Researcher: The target is the ribonuclease P protein component from an unclassified Desulfuromonas.

Target sequence: MSLFRSYRFPPVNRLRHRWEFMLVRENGIVFRTKYFIVYQASNDKKLKRLGITASRKIGNAVLRNHIKRLIRQFFRLNFDKLPASVDISIICKRGAASLTYAQVSSELSFLVKGNENK

Starting binder sequence: QELDYEDFLAVMLADAALLSGEADEDQDVESSDATVERYFREYGPYFRRRFGDLFDRQYARFRA

Predicted structure:
């Protein structure tokens, strides 16, 4: 059946409501990289969900959508390696809009299992 | 994992836009000094509850 073959990100795997973002940001563990602030919180939904914030400060709408697409691609391609019941909220920092996928993957690699013990 | 000043501002702006009801997953966040000052004042109790003394230190730094 259909796999994650498109660049689209399924609604079931999105943080959708404002209170969902706020709960992750209030209760989550924060991780900082050069280009991202990442909140990670367990949920009780047996879902892996992602929310992305990209302010006007980091670029115009084209650039903001570009980085969001790359982050969603990282999430999709590494889905099985993410924690099983997790909400992830990512805030893009200055410079993030110019990243390549390889750079995004490197910055977010701490989210996937294989890197926990490094 | 403590947020430095620039990271705190990024988080505060993102969260204040959500609290004000003007944001969704694709937040467009104004970052002028006037907007930042307004958010420090309007959502101060929320951010102080969440960040404790870090909020007060970052607000003092913003004003300096």
């Amino acid at each position: 059946m259909s796999l994650f073959r498109s660049y689209r990100f399924p609604p079931v795997n999105r943080l959708r409501h404002r209170w969902e973002f706020m709960l992750v940001r209030e209760n989550g563990i924060v991780f900082r990289t050069k280009y991202f602030i990442v909140y990670q919180a367990s949920n009780d939904k047996k879902l892996k969900r992602l929310g992305i914030t990209a302010s006007r400060k980091i670029g115009n709408a084209v650039l903001r959508n570009h980085i969001k697409r790359l982050i969603r691609q990282f999430f999709r391609l590494n889905f099985d390696k993410l924690p099983a019941s997790v909400d992830i909220s990512i805030i893009c920092k200055r410079g993030a809009a110019s990243l390549t996928y390889a750079q995004v993957s490197s910055e977010l690699s701490f989210l996937v299992k294989g890197n926990e013990n490094k | 994992q403590e947020l430095d000043y620039e990271d705190f501002l990024a988080v505060m702006l993102a969260d204040a836009a959500l609290l004000s009801g003007e944001a969704d997953e694709d937040q467009d966040v104004e970052s002028s000094d006037a907007t930042v000052e307004r958010y420090f004042r309007e959502y101060g109790p929320y951010f102080r509850r969440r960040f404790g003394d870090l909020f007060d230190r970052q607000y003092a730094r913003f004003r300096a």

Modeller: Every structure and every effect on binding here is computed rather than measured.

Researcher: With the starting binder as the reference, would you expect tyrosine in place of its Glu2 to help it engage the target?

Modeller: No, predicted engagement seems unaffected. Glu2, in the binder's opening loop, makes a backbone hydrogen bond to target Arg32, whereas tyrosine only grazes that residue. The bond appears dispensable, and we keep the reference.

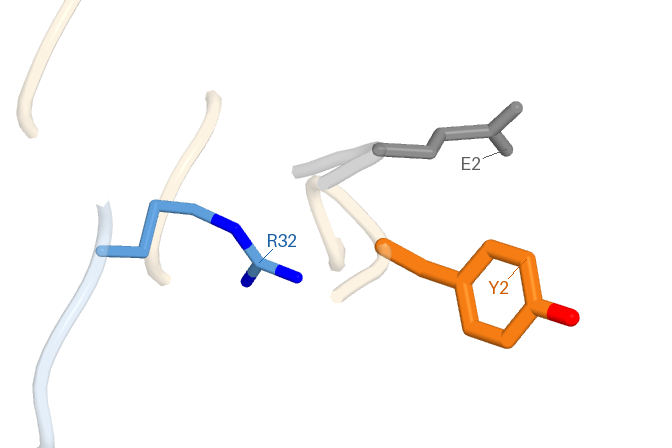
Tyrosine in place of Glu2 near Arg32, with the old binder overlaid on the new pose, the old side chain gray, the new one orange and target residues blue. Throughout, dashed lines are the polar contacts of just the one model drawn; only those that persist from model to model count as bonds in the text.

Researcher: What is the expected effect of proline in place of binder Asp7?

Modeller: It is expected to diminish binding greatly. Asp7, in the first helix, forms salt bridges with target Arg32 and Lys93 and rests against Ile37. The proline candidate has no reliable placement on the target. Proline removes the charge and may also distort the helix.

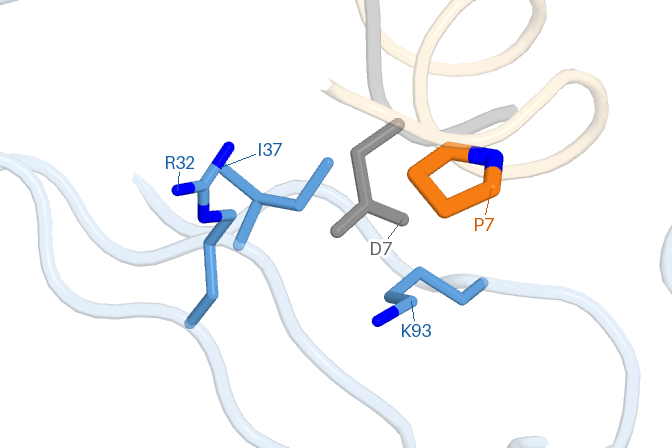
Proline in place of Asp7, with target Arg32, Ile37 and Lys93.

Researcher: Does glutamate in place of binder Leu3 improve on the reference?

Modeller: No, predicted binding is on a par, so Leu3 stays. This loop leucine leans on target Arg32, while glutamate finds no lasting partner. Binder Asp7 also stops nestling against Arg32, but neither contact seems to matter much.

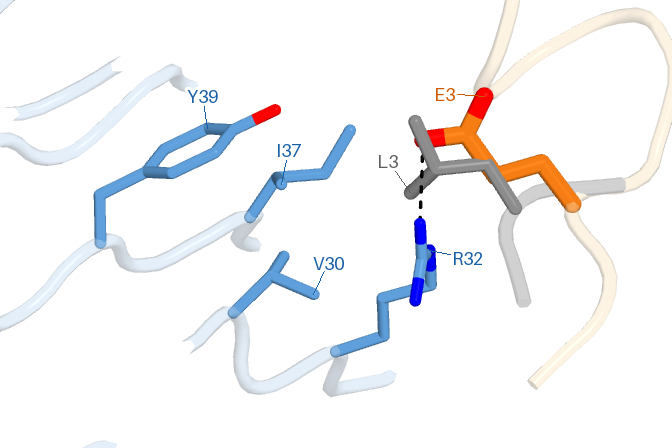
Glutamate in place of Leu3, with target Val30, Arg32, Ile37 and Tyr39.

Researcher: Is binding impaired by alanine in place of binder Asp7?

Modeller: Yes, it is predicted to be impaired. Alanine still touches target Ile37 but loses the salt bridges to Arg32 and Lys93. Since alanine suits a helix, the missing negative charge is the likely cause.

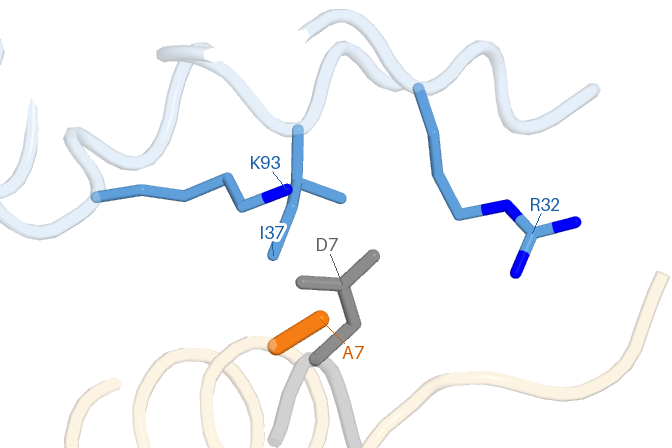
Alanine in place of Asp7, with target Arg32, Ile37 and Lys93.

Researcher: Does aspartate in place of binder Glu2 make it bind better?

Modeller: No, modelled binding stays about the same, and the reference stands. The backbone hydrogen bond to target Arg32 fades to a glancing contact, as with tyrosine. This position seems tolerant.

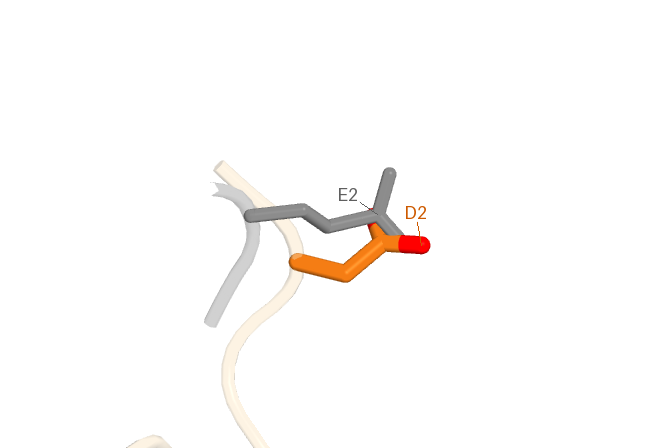
Aspartate in place of Glu2, with no target residue near enough to be drawn.

Researcher: Does isoleucine in place of binder Asp26 favor or disfavor binding?

Modeller: The prediction disfavors it. Both side chains lie against target Lys68 from this loop position, but only aspartate forms a salt bridge with Arg72. Binder Val11 gains a contact with target Ile91, which apparently cannot offset losing an acid beside two basic residues.

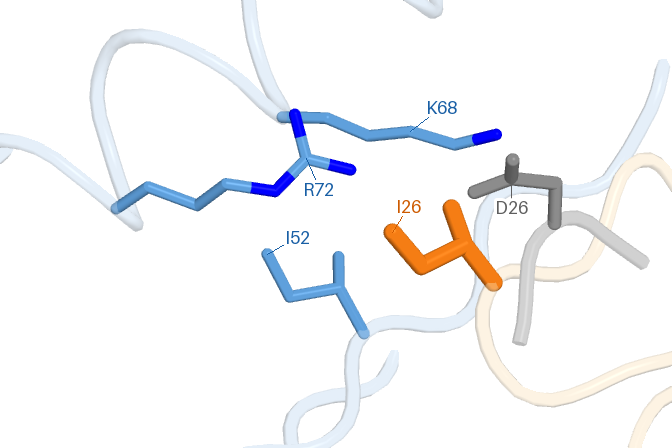
Isoleucine in place of Asp26, with target Ile52, Lys68 and Arg72.

Researcher: Would you expect asparagine in place of binder Asp4 to help?

Modeller: No, engagement looks unchanged in the model, so we keep the starting binder. Either residue merely brushes target Arg32 from the opening loop. This charge has no salt bridge to lose, which probably explains the indifference.

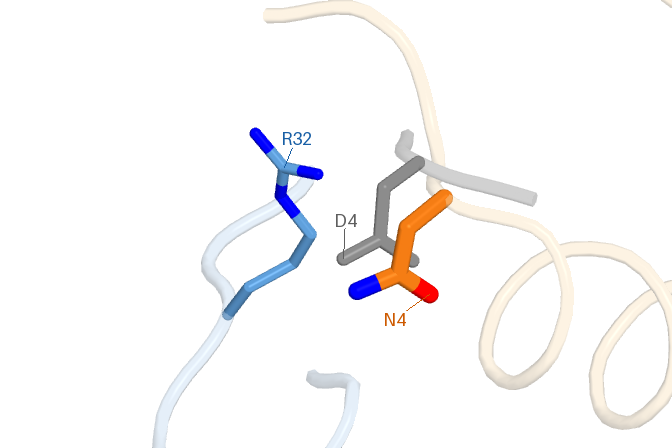
Asparagine in place of Asp4, with target Arg32.

Researcher: What should threonine in place of binder Leu18 do to binding?

Modeller: It is expected to enhance binding greatly, and this candidate becomes the reference. Leu18, in the first helix, sits against target Arg18, Phe21 and Met22. Threonine gives up Phe21, keeps the other two and hydrogen-bonds to target Arg25, which also gains a bond to the backbone of binder Ala14. A smaller, polar side chain may let that arginine settle against the helix.

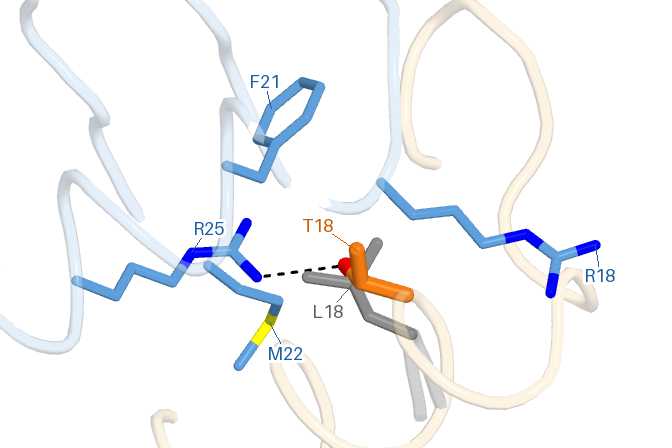
Threonine in place of Leu18, with target Arg18, Phe21, Met22 and Arg25.

Researcher: Against that reference, is binding improved by valine in place of binder Asp28 together with proline in place of Gly44?

Modeller: No, predicted binding declines. Asp28, on the binder's strand, forms salt bridges with target Arg64 and Lys68. Valine touches Arg56 and Arg64 but cannot pair with their charges. Position 44, in the second helix, has no persistent target contact either way, though proline could strain that helix. Either edit could be responsible.

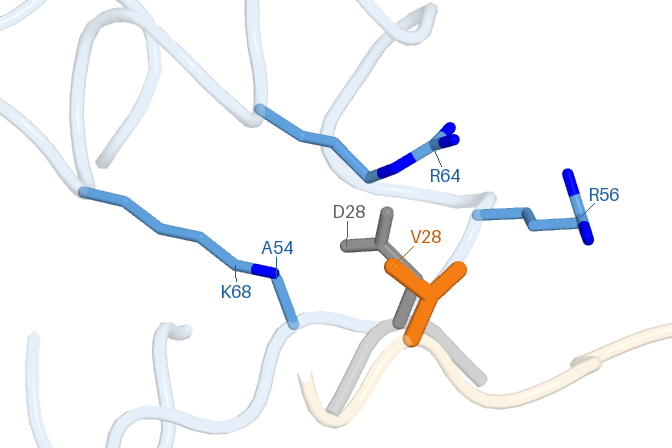
Valine in place of Asp28, with target Ala54, Arg56, Arg64 and Lys68.

Researcher: Is binding impaired by isoleucine in place of binder Asp15 plus tyrosine in place of Phe51?

Modeller: Not at all; it is predicted to be enhanced, and both edits enter the reference. In the first helix, isoleucine keeps the aspartate's contact with target Met22 but drops its salt bridge to Arg25. Binder Gln27 also loses a hydrogen bond to that arginine. In the second helix, Tyr51 just reaches target Tyr39, where phenylalanine has no stable contact. A nonpolar neighbor may suit Met22, but the contacts do not really explain the gain, and neither edit can be credited alone.

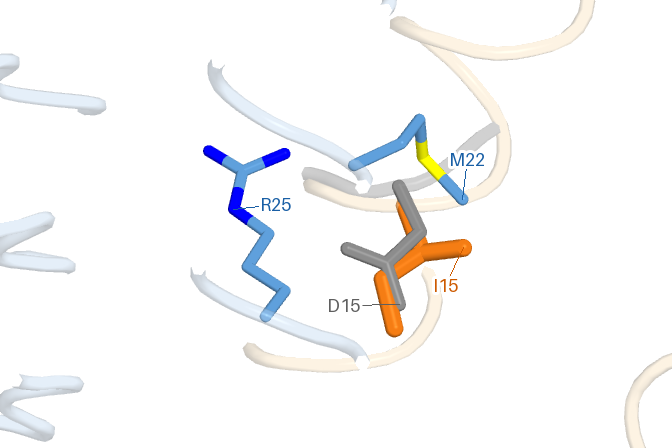
Isoleucine in place of Asp15, with target Met22 and Arg25.

Researcher: Does aspartate in place of binder Ala14 make it bind better?

Modeller: No, it is predicted to bind far worse. Ala14 tucks against target Thr53 and Ile91, with its backbone bonded to Arg25. Aspartate adds a salt bridge to Arg25 and a hydrogen bond to Thr53, but Arg25 loses its bonds to that backbone and to binder Thr18. Burying a charge in this snug spot probably costs more than the new bonds return.

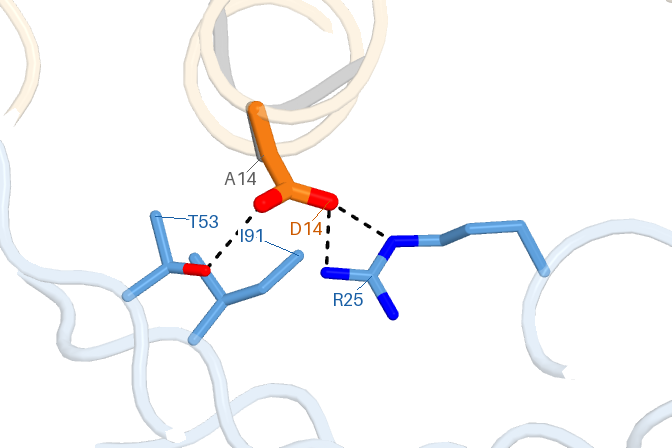
Aspartate in place of Ala14, with target Arg25, Thr53 and Ile91.

Researcher: Does aspartate in place of binder Ala10 favor or disfavor binding?

Modeller: It favors binding in the model, and this candidate is the new reference. Ala10, a turn earlier in the same helix, only skims target Ile37 and Ile91. Aspartate forms a salt bridge with Lys57, and binder Glu2 regains its backbone bond to target Arg32. Here the acid seems to reach a partner without displacing anything important.

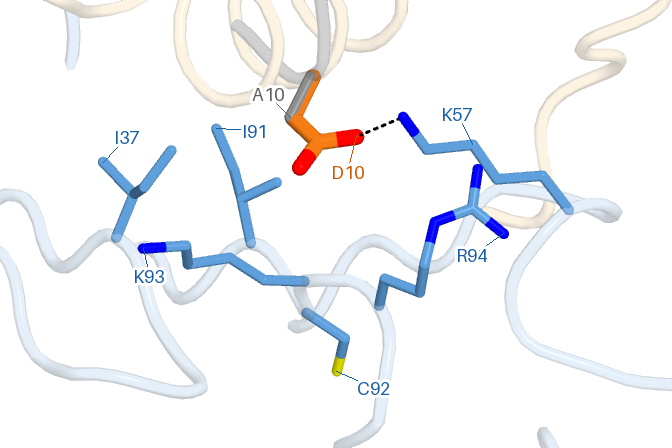
Aspartate in place of Ala10, with target Ile37, Lys57, Ile91, Cys92, Lys93 and Arg94.

Researcher: Would you expect alanine in place of binder Asp10, along with serine in place of Val29, to help?

Modeller: No, they should hinder engagement severely. In the reference, Asp10 pairs with target Lys57, while Val29, on the binder's strand, lies over target Thr53 and Ser55 and makes backbone hydrogen bonds with Ala54 and Arg56. This candidate yields no trustworthy pose. The previous reference docks with Ala10, so serine probably adds to the damage, perhaps because it supports a strand less well than valine.

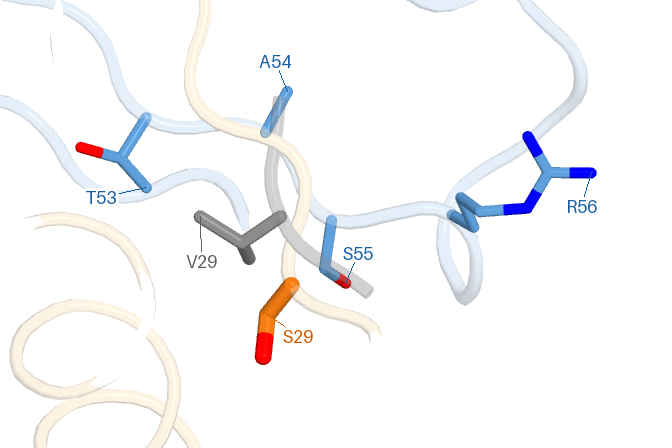
Serine in place of Val29, with target Thr53, Ala54, Ser55 and Arg56.

Researcher: What is the expected effect of glutamine in place of binder Asp24 with leucine in place of Val29?

Modeller: They are expected to diminish binding. Loop position 24 has no regular target partner before or after, and leucine keeps valine's contacts and backbone bonds. Elsewhere, binder Glu25 gains salt bridges to target Arg14 and Arg16, but binder Ala14, Asp28 and Ser31 ease away from target Thr53, Arg64 and Lys57, respectively. Leucine may shift the fit, though its effect cannot be separated from glutamine's.

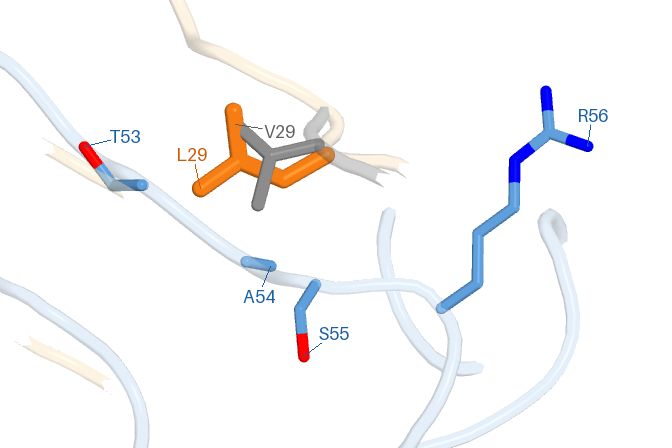
Leucine in place of Val29, with target Thr53, Ala54, Ser55 and Arg56.

Researcher: Does leucine in place of binder Tyr46 improve on the reference?

Modeller: No, computed binding declines. From the second helix, Tyr46 hydrogen-bonds to target Glu26. Leucine is shorter, lacks a hydroxyl and makes no sustained contact with the target, which likely accounts for the loss.

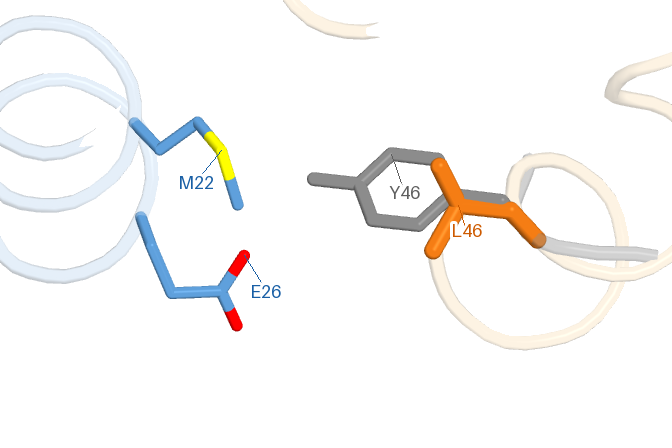
Leucine in place of Tyr46, with target Met22 and Glu26.

Researcher: Is binding impaired by arginine in place of binder Leu3 and threonine in place of Ser31?

Modeller: Yes, the predicted impairment is large. Arginine trades leucine's contact with target Arg32 for a position near the like-charged Lys93. In the loop after the binder's strand, threonine touches target Ser55 and Lys57 but lacks serine's hydrogen bond to the Lys57 backbone. Binder Asp26 and Gln27 gain contacts, while Glu2 and Val29 lose some. Repulsion and the missing bond are both plausible causes.

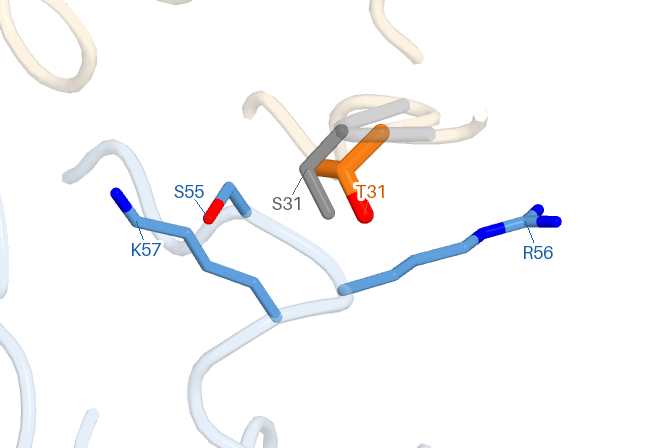
Threonine in place of Ser31, with target Ser55, Arg56 and Lys57.

Researcher: Which design is best overall?

Modeller: The current reference, which is predicted to bind far better than the start, with a confidently modelled interface. It carries aspartate in place of Ala10, isoleucine in place of Asp15, threonine in place of Leu18 and tyrosine in place of Phe51.

Final binder sequence: QELDYEDFLDVMLAIAATLSGEADEDQDVESSDATVERYFREYGPYFRRRYGDLFDRQYARFRA

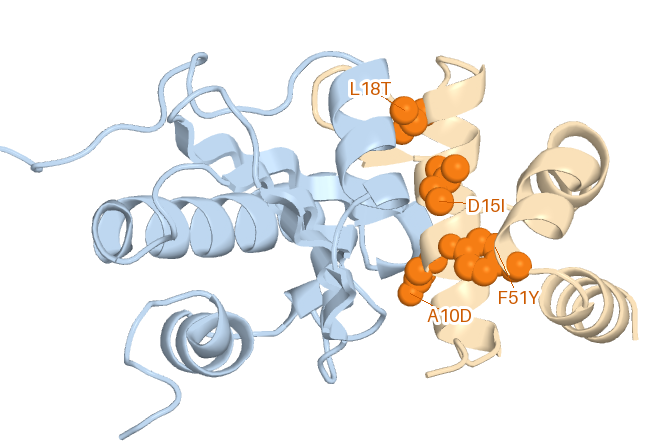
The whole final complex, with the target pale blue, the binder pale orange and side chains that differ from the start as orange spheres.

Researcher: What does this target want from a binder?

Modeller: The predictions favor well-placed acids facing its basic surface: binder Asp7 for target Arg32 and Lys93, Asp10 for Lys57, Asp26 near Lys68 and Arg72, and probably Asp28 for Arg64 and Lys68. Around target Arg25 they favor small, uncharged side chains, with binder Ala14 and Thr18 supplying hydrogen bonds while Ile15 rests on target Met22.

They also favor a binder strand paired with the backbone of target Ala54 and Arg56, and Tyr46 to reach target Glu26. Binder Val29 and Ser31 look worth keeping, although they change only in paired edits. Binder positions 2 and 4 appear forgiving. Avoid proline at binder position 7, an acid in the tight site at 14 and, more tentatively, positive charge near target Lys93.